# Variants of a minibinder against a Streptomonospora Asp23/Gls24 family protein

The target was an Asp23/Gls24 family envelope stress response protein from Streptomonospora, or possibly one domain of it.

Target sequence: MTADDEAGPRPPADDAAAEARRIAERVRGVPGVVRLSAGPFGTVATPGPGGRVDGVAVRGSGVEVGVVVLLGRPIPDVADEVRETVLAAVGGGGGREVHVSVEDLAEEGSGVAT

Starting binder sequence: PPEWRRRLLRYIANELPALPDEAWDAAVNELWVDIFDAGRRAREAGEDDRPPLRLEFRPNATKRDIARQATAVLNA

This is the structural model for those sequences.
């Protein structure tokens, strides 16, 4: 029963996964987001009960989100909306940084190059 | 570097800066589309073993910031 309260702050795993799921649900609603993406190495993810939340990494310093963006809307506009959505979901007064990465693009008609 | 990277680097250096302001947003979007598409095709053909390209977005990027970022991505 040695609680290590002095190991430094980190979010508890259940809280981080719950936050990541809430963020992921909000990001999926942004027009132009096809899906979330954990990136090429699977590192943009939050482990938790019931499975990993892909595409949202809740870290002590902030939140990273990876997305696949649908061609059509300007990519920077979609990324800015994702960023704003995440800031709203984490309560922007907390001083946490938000990083948005576009990991891939998708086309209507399933990824055929134009 | 592969021809697709050289072509896009020349575009960023020579053509993109000459565009009028009102064409800039569309040209930047097309630039990112081209970078993602060409990079993916090169990796699928075995011509580039770098990780898939990713674009980290920063708020309030200037035209110079965007050109620098695209150049860095193409040279990485």
């Amino acid at each position: 029963m040695t609680a290590d309260d002095e190991a430094g702050p980190r979010p508890p795993a259940d809280d981080a996964a719950a936050e990541a799921r809430r963020i992921a649900e909000r990001v999926r609603g942004v027009p132009g987001v096809v899906r979330l993406s954990a990136g090429p190495f699977g590192t943009v993810a939050t482990p938790g009960p019931g499975g990993r939340v892909d595409g949202v990494a809740v870290r002590g310093s902030g939140v990273e989100v990876g997305v696949v963006v649908l061609l059509g809307r300007p990519i920077p506009d979609v990324a800015d909306e994702v960023r704003e959505t995440v800031l709203a979901a984490v309560g922007g007064g907390g001083g946490r940084e938000v990083h948005v990465s576009v990991e891939d693009l998708a086309e209507e008609g399933s990824g055929v190059a134009t | 570097p592969p021809e697709w990277r050289r072509r896009l680097l020349r575009y960023i250096a020579n053509e993109l800066p000459a565009l009028p302001d009102e064409a800039w947003d569309a040209a930047v979007n097309e630039l990112w589309v081209d970078i993602f598409d060409a990079g993916r095709r090169a990796r699928e053909a075995g011509e580039d073993d770098r990780p898939p390209l990713r674009l980290e977005f920063r708020p309030n990027a200037t035209k110079r910031d965007i050109a620098r970022q695209a150049t860095a991505v193409l040279n990485a």

All structures and changes in binding were predicted computationally, not measured in the laboratory.

(1) The starting binder served as the first parent. E56D shortened a glutamate in the binder's strand that hydrogen-bonded to target H99. Predicted binding of this variant was weaker than that of the parent, and the mutation was dropped. The complex could not be modelled reliably. Aspartate keeps the charge but has less reach and is less suited to a strand, either of which may have mattered.

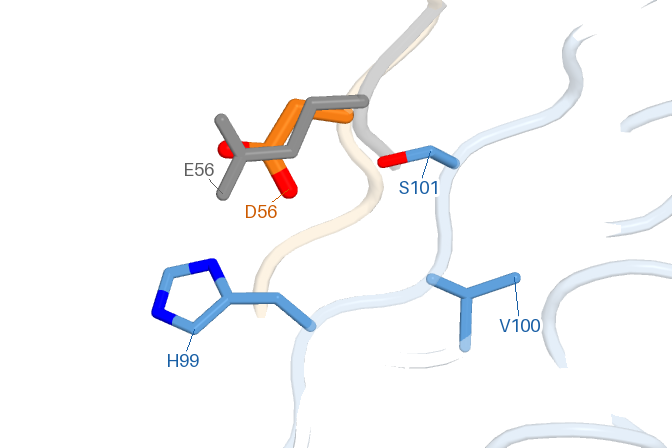
Binder mutation E56D (old side chain gray, new one orange) is shown with target H99, V100 and S101 (blue). The close-ups each come from a single predicted structure, whose polar contacts are dashed; a bond that most other predictions lack is treated as absent in the text.

(2) L55H altered the preceding strand residue, whose backbone hydrogen-bonded to that of target V102. With this mutation, the binder was predicted to bind less strongly, so L55 was kept. No dependable binding arrangement emerged. Histidine can make the same backbone bond, so the cost probably arose indirectly, perhaps because a polar ring supported the strand less well than leucine.

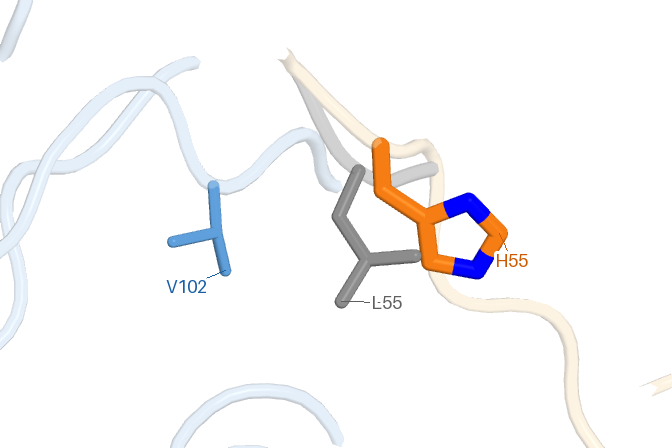
L55H is shown with target V102.

(3) F36Y and D37P were combined in binder helix 2, where F36 packed against target V102, D104 and L105 and D37 made no persistent contact. In their presence, modelled binding appeared greatly diminished, and both were discarded. The variant could not be placed on the target with confidence. Proline may have disrupted the helix, or the tyrosine hydroxyl may have suited the largely nonpolar patch poorly, but the effects were not separated.

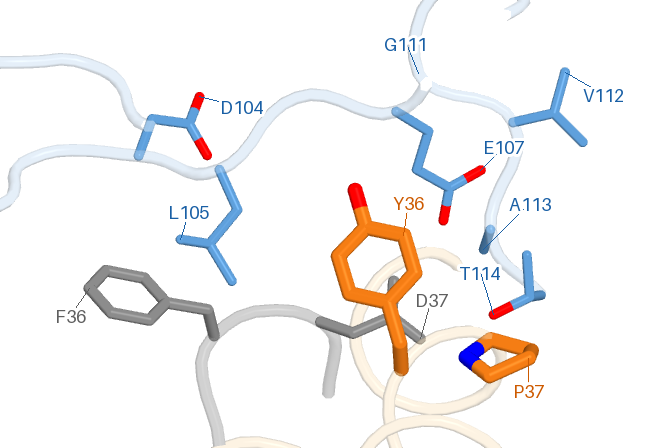
The F36Y/D37P variant is laid onto the parent's pose, with target D104, L105, E107, G111, V112, A113 and T114.

(4) I66L changed a residue in binder helix 3 that had no lasting contact with the target. The variant's predicted binding was far stronger than the parent's, and it became the new parent. L66 only grazed target P76. Elsewhere, binder P52 gained packing against target F41 and binder F57 against target V100, while binder E56 lost its hydrogen bond to target H99 and binder P59 its packing against target R83. The benefit was probably indirect: leucine suits helices better than β-branched isoleucine and may have helped seat the interface.

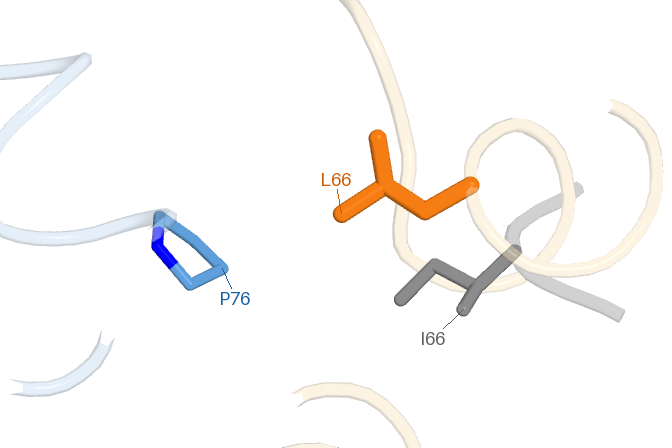
I66L is shown beside target P76.

(5) P59W replaced a binder loop proline that lightly contacted target V98 and H99. So mutated, the binder was expected to bind much less strongly, and P59 was retained. No reliable model of the complex was obtained. The large indole may not have fitted, or the loop leaving the strand may have depended on proline's rigidity.

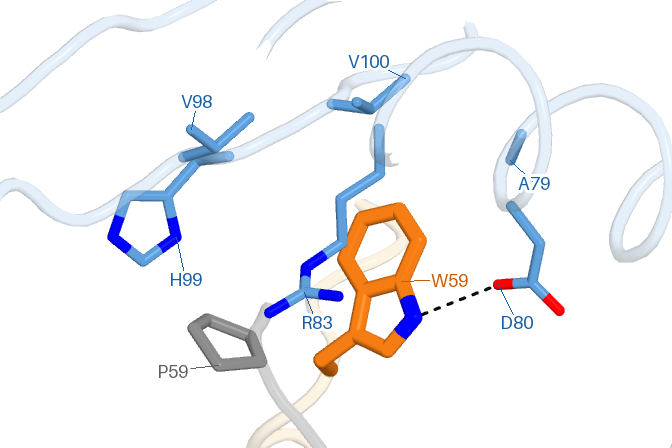
P59W is shown with target A79, D80, R83, V98, H99 and V100.

(6) F36L removed the helix 2 ring that lay against target V102, E103, D104 and L105. In the presence of this mutation, computed binding appeared sharply diminished, and the parent was kept. Of those partners, L36 packed only against L105, and binder P52 also lost its packing against target F41. Hydrophobicity alone seemed insufficient, as leucine could not cover the surface spanned by the broad, flat ring.

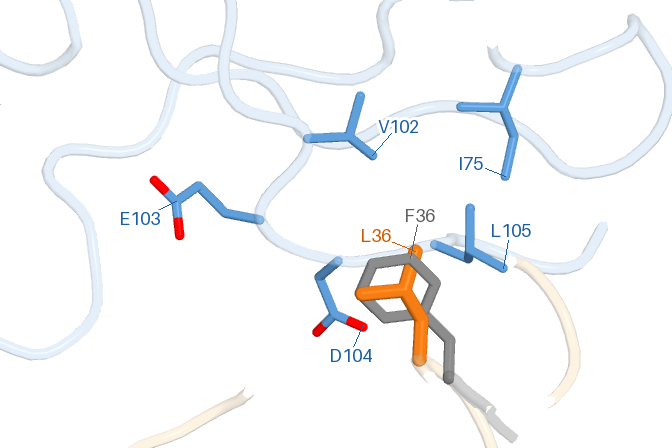
F36L is shown with target I75, V102, E103, D104 and L105.

(7) R43M and F57Y were introduced together. In helix 2, R43 made glancing contact with target D104. In the strand, F57 packed against target I75, P76, A79, V100 and V102 and shared a backbone hydrogen bond with V100. Predicted binding of the double variant was weaker than the parent's, and it was set aside. M43 had no persistent target contact. Y57 kept the backbone bond but traded packing against target I75 and V102 for D80 and R83, also hydrogen-bonding to D80. Binder P59 regained target R83, and binder P52 lost target F41. This variant alone could not assign the decline to either mutation.

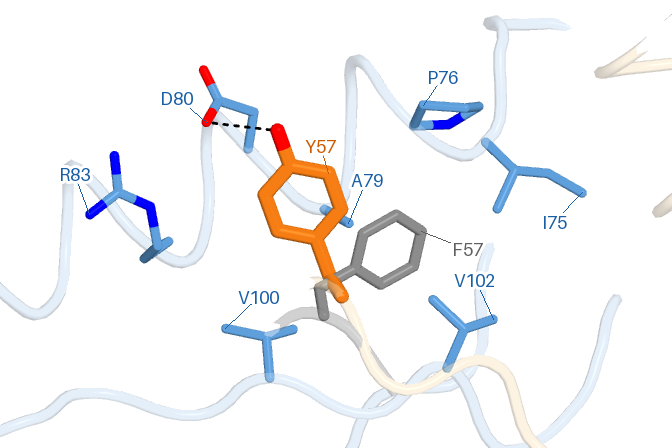
F57Y is shown with target I75, P76, A79, D80, R83, V100 and V102.

(8) F57Y was then made alone, adding a hydroxyl to the ring that rested on target I75, P76, A79, V100 and V102. This binder was predicted to bind about as strongly as the parent, which remained in place. Y57, P59 and P52 showed the same contact changes as in variant 7, and the new hydrogen bond may have roughly offset the lost nonpolar packing. The comparison implicated R43M in the preceding decline, possibly because it removed a positive charge near target D104.

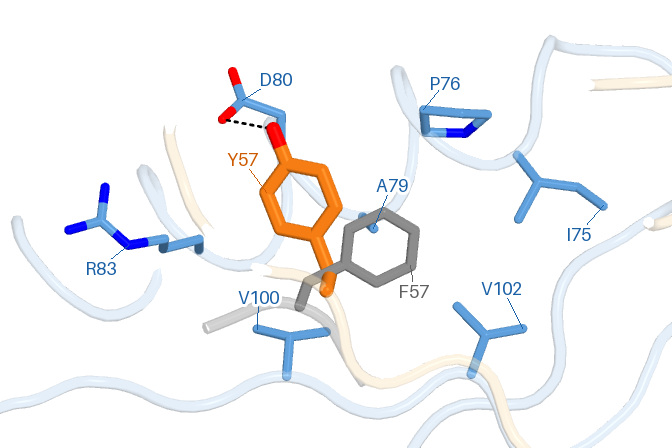
F57Y is drawn among target I75, P76, A79, D80, R83, V100 and V102.

(9) L8F in helix 1 was paired with D37L in helix 2; neither original residue contacted the target consistently. With both present, modelled binding appeared essentially unaffected, and the variant was not adopted. F8 made no lasting contact, L37 brushed target E107, and binder P52 lost its packing against target F41. The mutations could each have been neutral or could have had opposing effects.

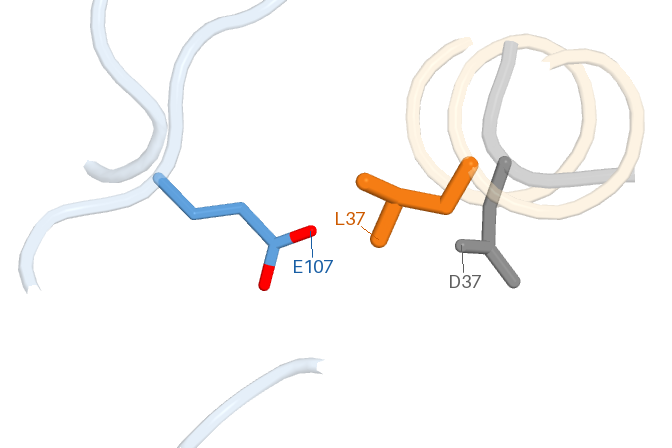
D37L is shown beside target E107.

(10) F36H put an imidazole in place of the helix 2 phenyl ring that covered target V102, E103, D104 and L105. Predicted binding of this variant was far weaker than that of the parent, so F36 stayed. The binder's position on the target was left uncertain. Together with F36L, the result suggested that the site needed a ring that was both large and nonpolar.

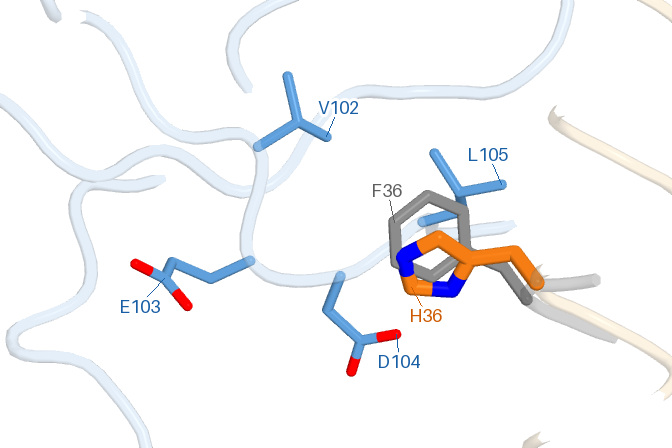
F36H is shown with target V102, E103, D104 and L105.

(11) D37L was next combined with P1S at the binder's N terminus. Neither P1 nor D37 had a regular partner on the target. With these mutations, the binder was expected to bind more strongly, and it became the parent. L37 packed against target E107, S1 made no persistent contact, and binder P52 lost its packing against target F41. Replacing aspartate with leucine may have relieved repulsion from E107 and stabilized helix 2. However, D37L was never tested alone and had brought no gain alongside L8F, so the credit belonged to the pair.

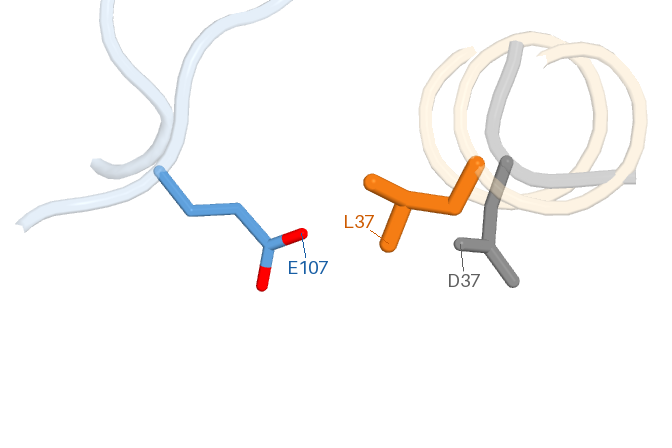
D37L is drawn with target E107.

(12) V33I slightly enlarged a helix 2 residue that sat against target L71 and L105. In its presence, computed binding appeared about unchanged, and V33 was kept. I33 had the same partners, while binder N29 lost packing against target P76 and binder F36 against target I75. The nonpolar patch seemed to tolerate the extra carbon without net benefit.

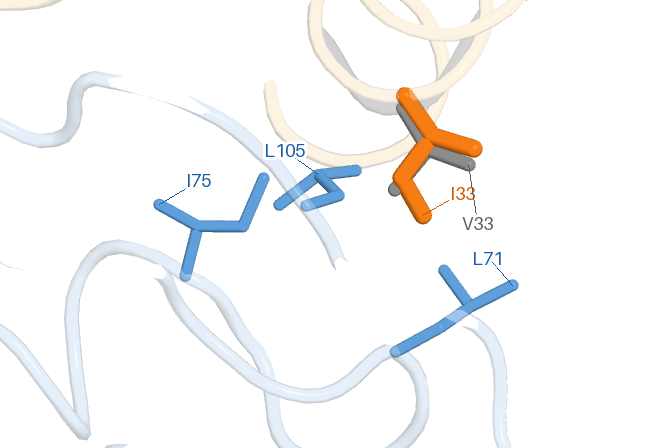
V33I is shown with target L71, I75 and L105.

(13) N29R replaced a helix 2 asparagine that packed against target P74 and P76 and hydrogen-bonded to the backbone of target I75. The variant's predicted binding was far weaker than the parent's, and it was rejected. No trustworthy model of the bound state resulted. A long, charged arginine probably could not reproduce the close fit of a short amide against the target backbone.

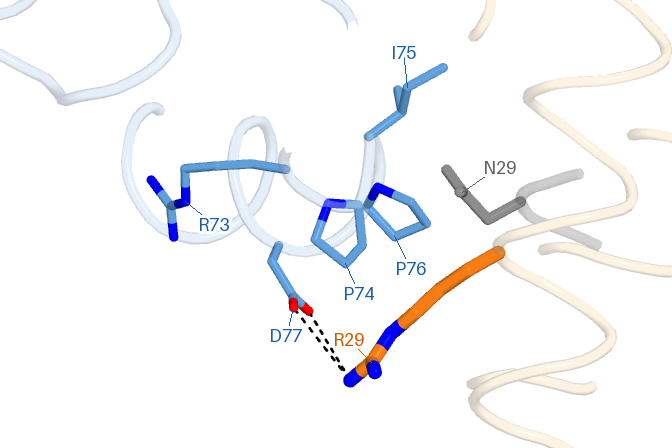
N29R is shown with target R73, P74, I75, P76 and D77.

(14) L53P altered the loop leading into the binder's strand, where L53 made marginal contact with target V102 and E103. Carrying this mutation, the binder was predicted to bind more strongly, and it became the parent. P53 touched the same residues just as lightly. Binder L37 gained packing against target L105, and binder P52 lost it against target P40. These contacts did not clearly explain the gain; proline may have stiffened the loop in a shape suited to strand pairing.

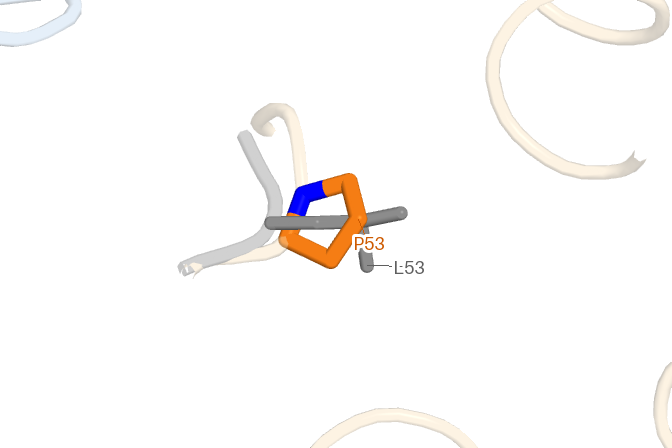
L53P is shown with no target residue close enough to be drawn.

(15) E56R reversed the charge of a strand residue that, in this parent, only skimmed target V100 and S101. With arginine present, modelled binding appeared largely unaffected, and the parent was retained. R56 formed a salt bridge with target E64, while binder L37 lost its packing against target L105. The bridge may have added little because ion pairs must compete with water and restrict flexible side chains.

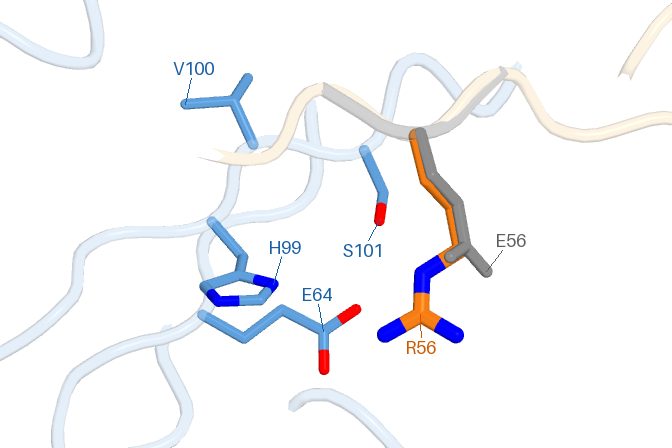
E56R is shown with target E64, H99, V100 and S101.

(16) F57I substituted an aliphatic side chain for the strand ring that contacted target I75, P76, A79, V100 and V102. Predicted binding of the variant was weaker than that of the parent, and F57 was kept. I57 preserved the backbone bond to target V100 but packed only against P76 and A79. Binder L66 gained packing against target P76, and binder R58 lost it against target H99. Since tyrosine had been tolerated, the site probably favored the reach of an aromatic ring.

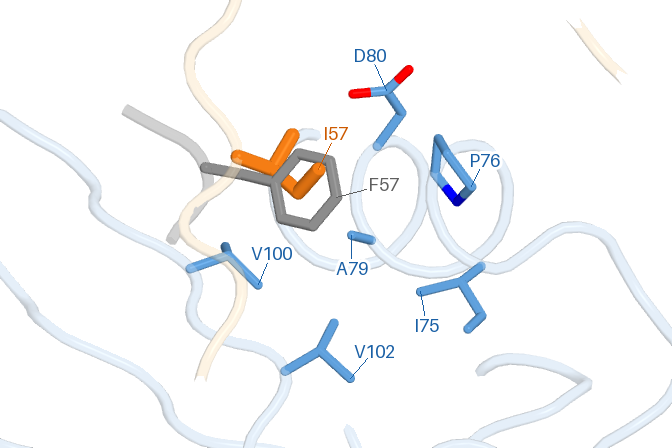
F57I is shown with target I75, P76, A79, D80, V100 and V102.

(17) F36P placed proline in helix 2, where the parent's ring lay against target I75, V102, D104 and L105. In the presence of F36P, computed binding appeared greatly diminished, and the mutation was dropped. The complex could not be predicted with confidence. Loss of the phenyl ring, costly in the other single variants at this position, was probably compounded by distortion of the helix.

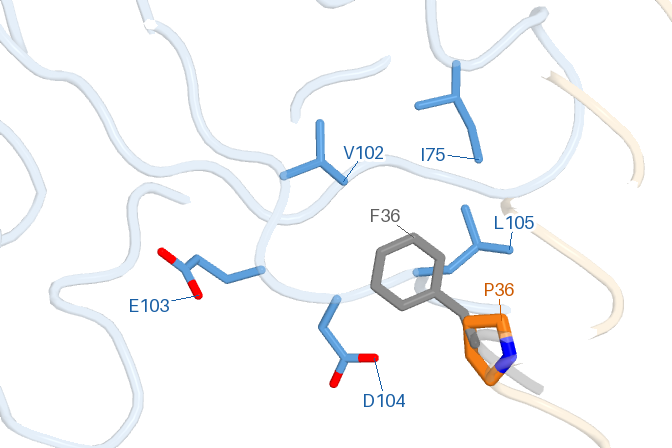
The F36P variant is laid onto the parent's pose, with target I75, V102, E103, D104 and L105.

The best design overall was variant 14, which carried P1S, D37L, L53P and I66L. Its interface was modelled with confidence, and its predicted binding ranked far above that of the starting binder.

Final binder sequence: SPEWRRRLLRYIANELPALPDEAWDAAVNELWVDIFLAGRRAREAGEDDRPPPRLEFRPNATKRDLARQATAVLNA

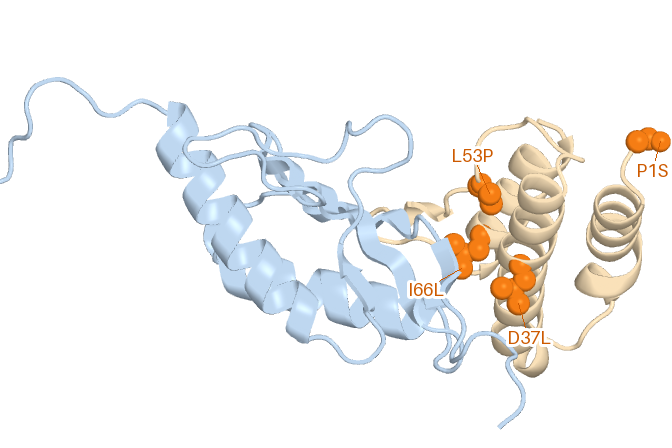
The whole final complex is shown with the target pale blue, the binder pale orange and the side chains that differ from the start as orange spheres.

Overall, the predictions favored a binder that paired its strand with the target's, through backbone bonds from binder L55 to target V102 and from binder F57 to target V100, and covered the adjoining nonpolar surface with aromatic rings. Binder position 36 favored phenylalanine, against target I75, V102, D104 and L105. Position 57 accepted phenylalanine or tyrosine near target P76, A79 and V100, and position 33 accepted valine or isoleucine against target L71 and L105. At position 29, a short asparagine bonded to the backbone of target I75 was much preferred to arginine.

Around this core, binder arginines met acidic target residues: R40 formed salt bridges with D104 and E107, and R54 with E64 and E103, although neither arginine was varied. The predictions also favored binder L66 and P53, which hardly contacted the target and may have acted through the binder's shape, and L37 in combination with S1. They argued against smaller or more polar side chains at binder position 36, isoleucine at 57, histidine at 55, aspartate at 56, tryptophan at 59 and, less directly, proline in the contacting stretch of helix 2 and the loss of R43.